A tyrosine on a short strand, with a proline just beyond it, marked the binding site on the uncharacterized 10.2 kDa protein in the GpA 5' region of Escherichia phage P2.

The target sequence was: MSIRIEIGERYVVTSDSFQFILHEKKRAESGKNAGQEWLAVVGYYPKLSQLVSGLMHHDILTGSAKSFADLNVQVEQLSKRCSEAFGSYGR

The starting minibinder, 94 residues long, was: GRSEGFRLAEAALRGEEADAEEFARFMRRRIRRARPVDEYKLALRVLHHALSAQNAHVQLARRGPSRASRRLERHLARSIRQVRRYSRRAFALD

Computed backbone of the complex, before any changes:
């Protein structure tokens, strides 16, 4: 099975025969490879639900929120992006 | 002895499902009680990497040797190191 689901501009979900794979899009900001993009693996998940939880963890942990109010906004925005990405897939 | 957190973490990292579930419950309780956002994020880092290690253990048991298995093995090793790294900070005052 070969899937590619983009979640917002930052994340990509792929799969192999056994698992879902969460990637983060990376871009070199300077140096010889400036401007190049690649997919860095964030995690491997047997179920999509576990991937969504891992995605939420990763986004929270790499974000800059300094209050629980800011965290709530961040999580709500990511949840909306997930719904858009997976909701259209299931229609 | 060692703190409960360190004991549970090491048991979970051996890959047994019951131990991983016990540590996850322990960490979820700490996450729910964390008040400063930085303590919340630190506890979440520990849980996140512990879940990554558990998932990797499960997937490695289902797969034979391959190039994909080698990448997953490296991911598991990294996850274990991160659990140990952040547990030292998270449980320092326990």
């Amino acid at each position: 099975m070969s899937i590619r689901i983009e979640i917002g501009e930052r994340y990509v979900v792929t799969s192999d025969s056994f698992q879902f794979i969460l990637h983060e899009k990376k871009r070199a900001e300077s140096g010889k490879n400036a401007g190049q993009e690649w997919l860095a693996v964030v995690g491997y998940y047997p179920k999509l639900s576990q991937l969504v939880s891992g995605l939420m963890h990763h986004d929270i942990l790499t974000g800059s929120a300094k209050s629980f109010a800011d965290l709530n906004v961040q999580v709500e925005q990511l949840s909306k992006r997930c719904s858009e990405a997976f909701g259209s897939y299931g229609r | 002895g060692r703190s409960e957190g360190f004991r549970l973490a090491e048991a979970a990292l051996r890959g047994e499902e019951a131990d991983a579930e016990e540590f996850a419950r322990f960490m979820r309780r700490r996450i729910r009680r964390a008040r400063p956002v930085d303590e919340y994020k630190l506890a979440l880092r520990v849980l996140h990497h512990a879940l990554s290690a558990q998932n990797a253990h499960v997937q490695l048991a289902r797969r034979g040797p391959s190039r994909a298995s080698r990448r997953l093995e490296r991911h598991l090793a990294r996850s274990i190191r991160q659990v140990r790294r952040y547990s030292r900070r998270a449980f320092a005052l326990d």

That tyrosine, target Y44, met L72 and H75 on the binder's fourth helix. The binder's third helix ran from target F68 and L71, past L61 and H57, to P46 and Q19. All structures here, and every gain, loss or lack of change, were computed rather than measured. Each mutant was compared with the reference, the best design so far.

A20D+Y40F+N55Y+R67S decreased predicted affinity sharply. In the starting binder, Y40 had rested against target F68 and L71, and N55 against target P46, while A20 and R67 had no lasting contacts. The mutant could not be placed reliably on the target, and no single mutation could be blamed.

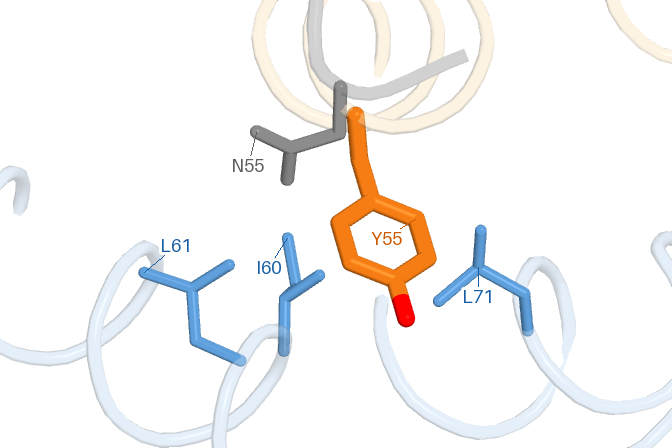
N55Y with the old binder laid onto the new pose, showing the old side chain in gray, the new in orange, and target I60, L61 and L71 in blue. Each close-up shows one of several predicted models, with close polar atoms joined by dashes; a bond that most other predictions lack is treated as absent in the text.

N55Y alone was predicted to bind worse than the starting design. The tyrosine kept the contact with target P46, reached Y44 and Y45, and hydrogen-bonded to Q19. Among other shifts, however, binder Q59 lost its packing against target Q19 and P46, suggesting that the large ring gained its contacts at a neighbour's expense.

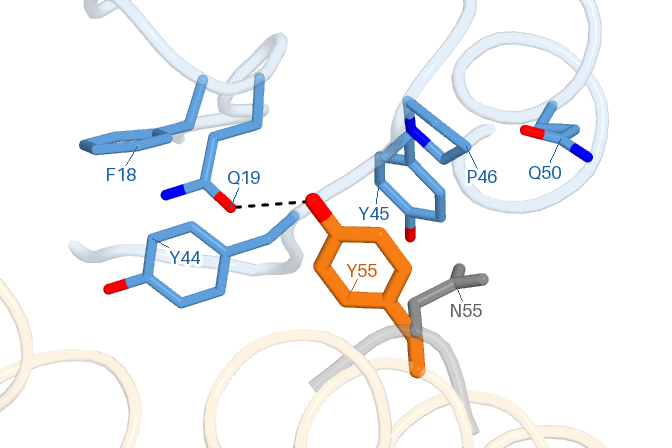
N55Y beside target Q19, Y44, Y45 and P46.

E4R+K41R+H48S+H75Y left predicted affinity about the same. Binder Y75 added a contact with target G43 and a hydrogen bond to the V42 backbone. Meanwhile, binder R41 kept the lysine's bond to the target backbone at A65 but lost the one at G63, and binder S48 fell short of target L61. Position 4 stayed out of the interface. Gains and losses may have cancelled, and the reference stood.

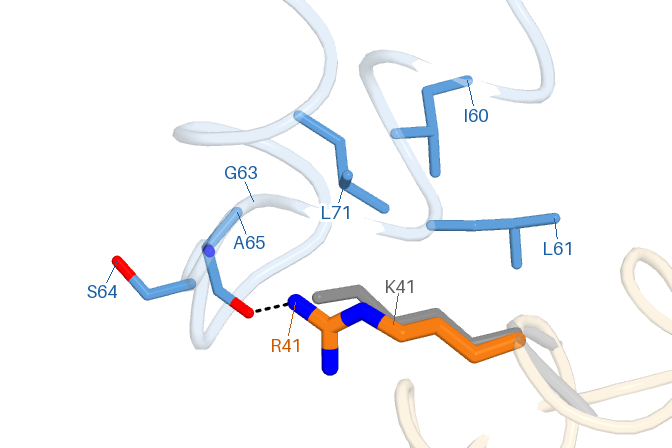
K41R near target L61, G63 and A65.

L44W+R45V+R63V+R71N underperformed badly in silico, with no dependable pose. Binder L44 had nestled among target H57, I60 and L61, binder R45 had hydrogen-bonded to the L61 backbone, and binder R63 had formed a salt bridge with target D16. Binder R71 had only grazed target Y44. Tryptophan may have been too bulky, and valine could supply neither polar interaction, but these effects were not separated.

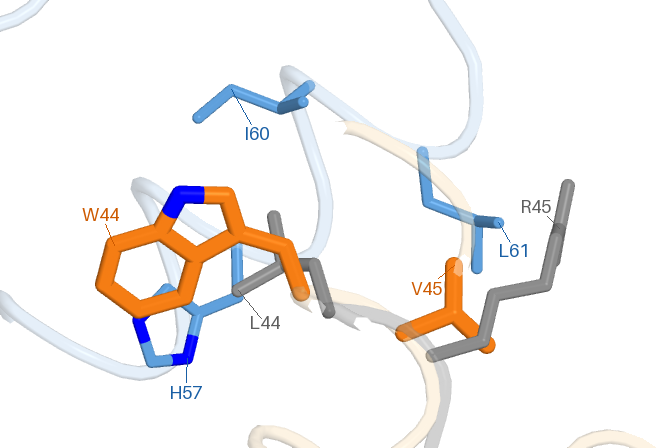
L44W+R45V with target H57, I60 and L61.

With P36N+Y40F+S66G+R71L, predicted affinity increased slightly, and this mutant became the reference. Binder F40 lay against target F68 and L71 as the tyrosine had, so that nonpolar patch apparently had no need of a hydroxyl. Binder positions 36 and 71 still only brushed target F68 and Y44, respectively, and position 66 remained unengaged. Binder K41 lost its bond to the target A65 backbone. The contacts did not explain the small gain.

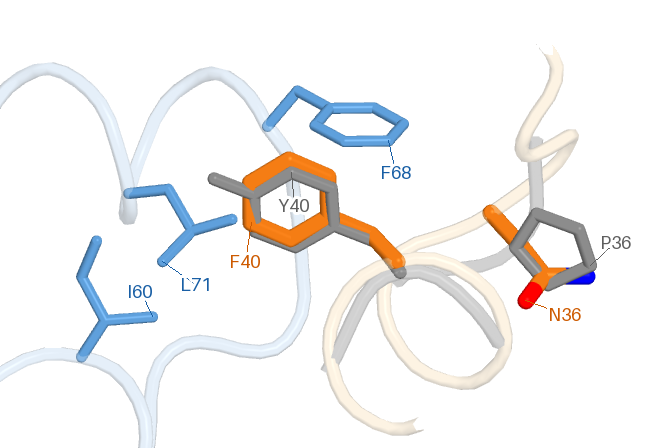
Y40F+P36N with target I60, F68 and L71.

H75F was predicted to bind better and was carried forward. The histidine had touched only target Y44, whereas the phenylalanine spread along V42, G43 and Y44. Glycine leaves the face of a strand open, and a larger, nonpolar ring probably covered that surface more effectively.

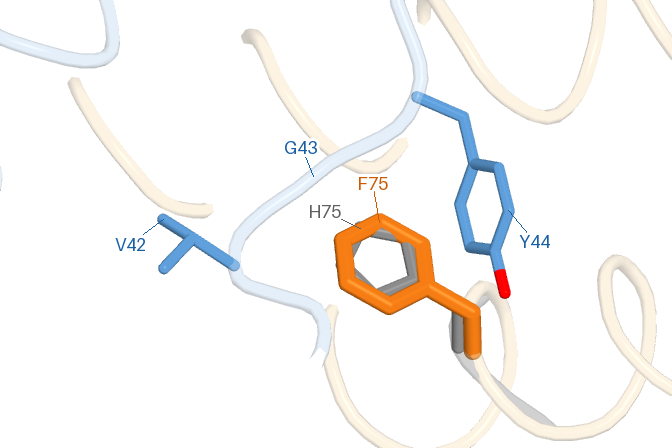
H75F alongside target V42, G43 and Y44.

Q59H decreased predicted affinity. In the current reference, the glutamine hydrogen-bonded to target Q19 and the F18 backbone, besides lying against Q19 and P46. Histidine retained only the packing. The likely cost was giving up those bonds without covering any new surface in return.

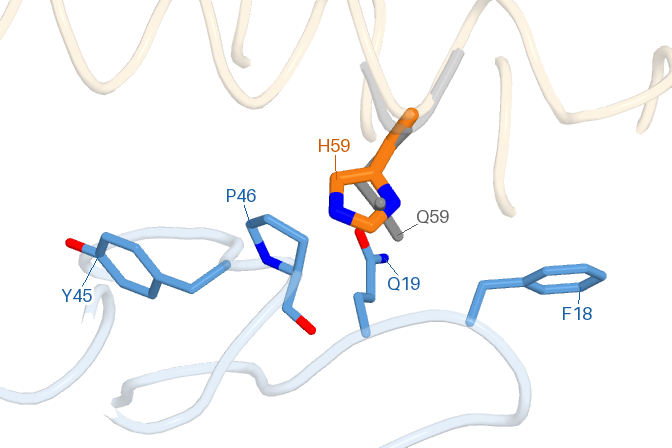
Q59H among target F18, Q19, Y45 and P46.

S87A made no appreciable difference in silico and was not kept. Neither serine nor alanine at this fourth-helix position engaged the target consistently. Binder F75 picked up a contact with target V41, without evident benefit.

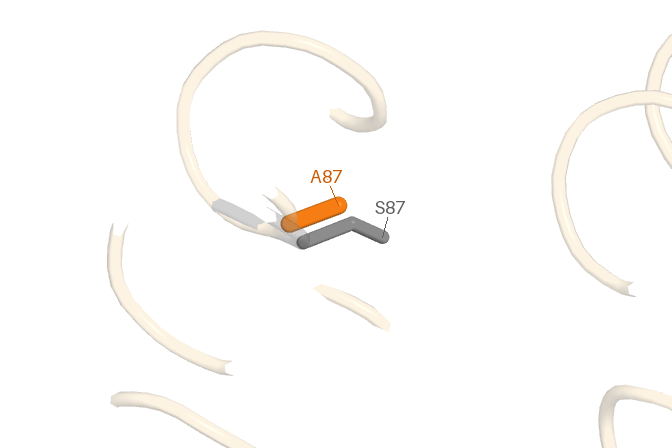
S87A, with no target residue close enough to be drawn.

R35Y was predicted to bind about as well as the reference, which stayed in place. Both side chains merely skimmed target F68 from a binder loop. Farther away, binder F75 reached target V41, while binder Q59 lost its hydrogen bonds and N55 its contact with target P46, all with little net effect.

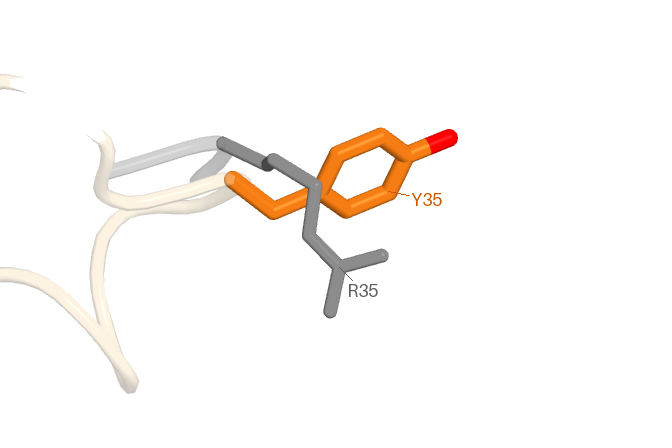
R35Y, with no target residue within drawing distance.

Binder mutation L71F left predicted affinity essentially unchanged and was set aside. Like the leucine, the phenylalanine hardly reached target Y44, so the position seemed too peripheral for a ring to help. A hydrogen bond appeared between binder N55 and target Q50, to no clear advantage.

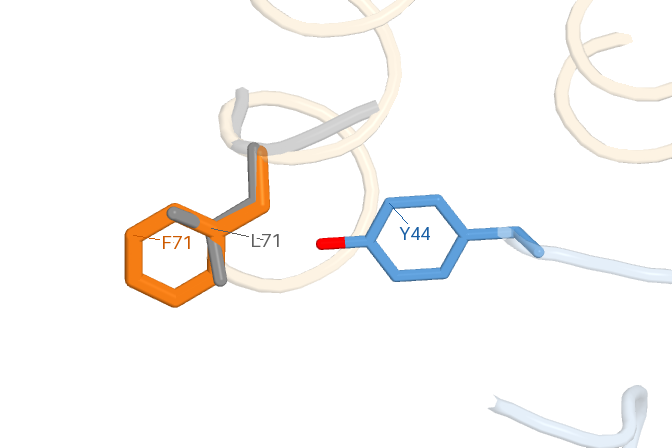
Binder L71F near target Y44.

Q59L outperformed the reference in silico and replaced it. Leucine gave up the glutamine's hydrogen bonds to target F18 and Q19, but stayed against Q19 and P46 and extended to Y44 and Y45. Binder N55 also gained a hydrogen bond to target Q50. Histidine had lost the same bonds without reaching the tyrosines, which suggested that the added hydrophobic packing more than repaid the loss.

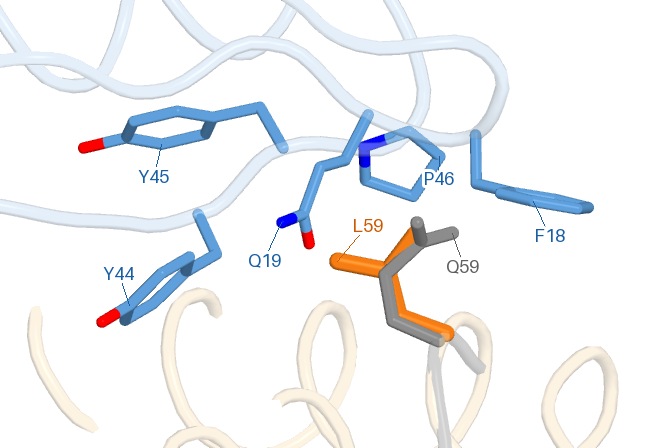
Q59L among target F18, Q19, Y44, Y45 and P46.

H48A had a neutral effect on predicted affinity and was not adopted. The histidine had lain against G54, H57 and L61 on the target helix and hydrogen-bonded to H57; alanine merely touched H57. Those extra interactions were apparently worth little, consistent with the earlier neutral mutant containing H48S.

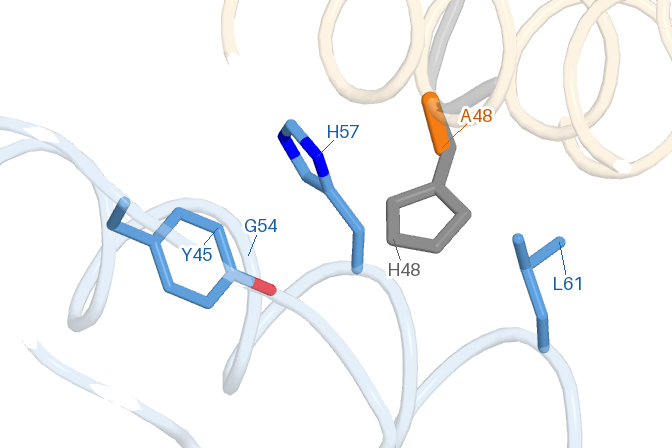
H48A facing target G54, H57 and L61.

A90L performed on a par with the reference in silico and was dropped. This position, near the end of the binder's fourth helix, made no persistent target contact before or after, so the larger side chain presumably had nothing there to bury itself against.

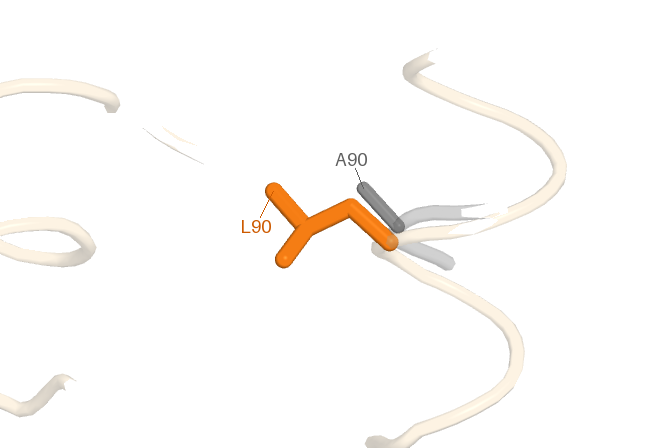
A90L, with no target residue near enough to appear.

After F75Y, predicted affinity held level, and the reference kept phenylalanine. Tyrosine still covered target G43 and Y44, though no longer V42, suggesting that the shared six-membered ring was what mattered. By that reading, any benefit from H75Y in the earlier combination may have been masked by the accompanying mutations.

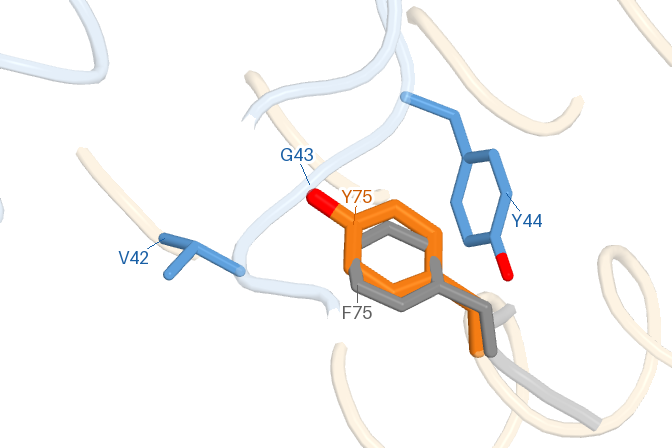
F75Y alongside target V42, G43 and Y44.

R62I was predicted to bind far worse and was rejected. The arginine, at the end of the binder's third helix, had donated a hydrogen bond to the target F18 backbone. Short, branched and nonpolar, isoleucine could not do the same, which may have loosened this end of the interface. With no trustworthy pose for the mutant, that remained a guess.

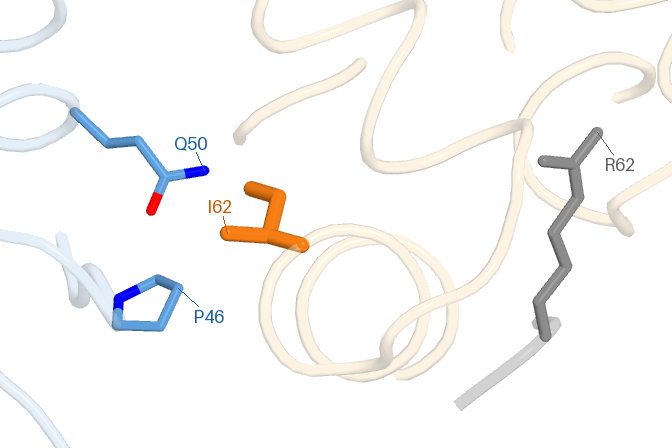
R62I with the old binder laid onto the new pose, showing target P46 and Q50.

The best design of the series carried P36N+Y40F+Q59L+S66G+R71L+H75F. It was predicted to bind far better than the start, and its interface was modelled with confidence.

Its sequence was: GRSEGFRLAEAALRGEEADAEEFARFMRRRIRRARNVDEFKLALRVLHHALSAQNAHVLLARRGPGRASRLLERFLARSIRQVRRYSRRAFALD

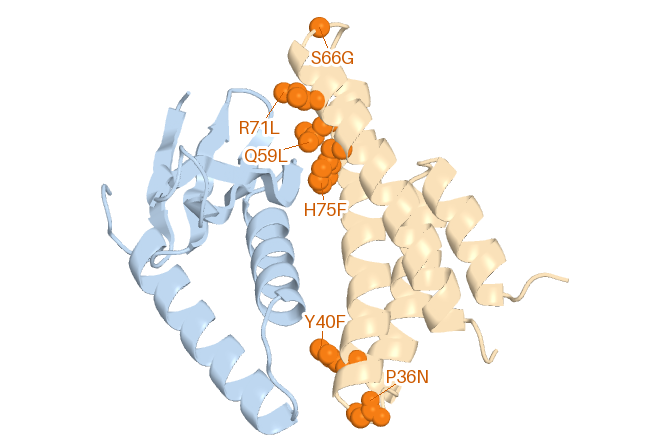
The whole final complex, with the target in pale blue, the binder in pale orange and the side chains that differ from the start as orange spheres.

Overall, the predictions favored nonpolar cover around target Y44: leucine at binder position 59 and phenylalanine or tyrosine at 75, alongside binder L72. At the other end of the site, the best model placed binder V37 and F40 on target F68 and L71, and binder L44 among target H57, I60 and L61. Long basic side chains supplied polar anchors, with binder K41 and R45 bonding to the backbone where the target helix ended, binder R62 to the target F18 backbone, and binder R63 to target D16. Of these anchors, only R62 was tested alone.

The predictions tolerated small residues at binder position 48 and gave no reward for the mutations tried singly at 35, 71, 87 and 90. They argued against tyrosine in place of the compact, polar N55, histidine at 59, isoleucine in place of R62, and a combination that enlarged L44 while removing the arginines at 45 and 63.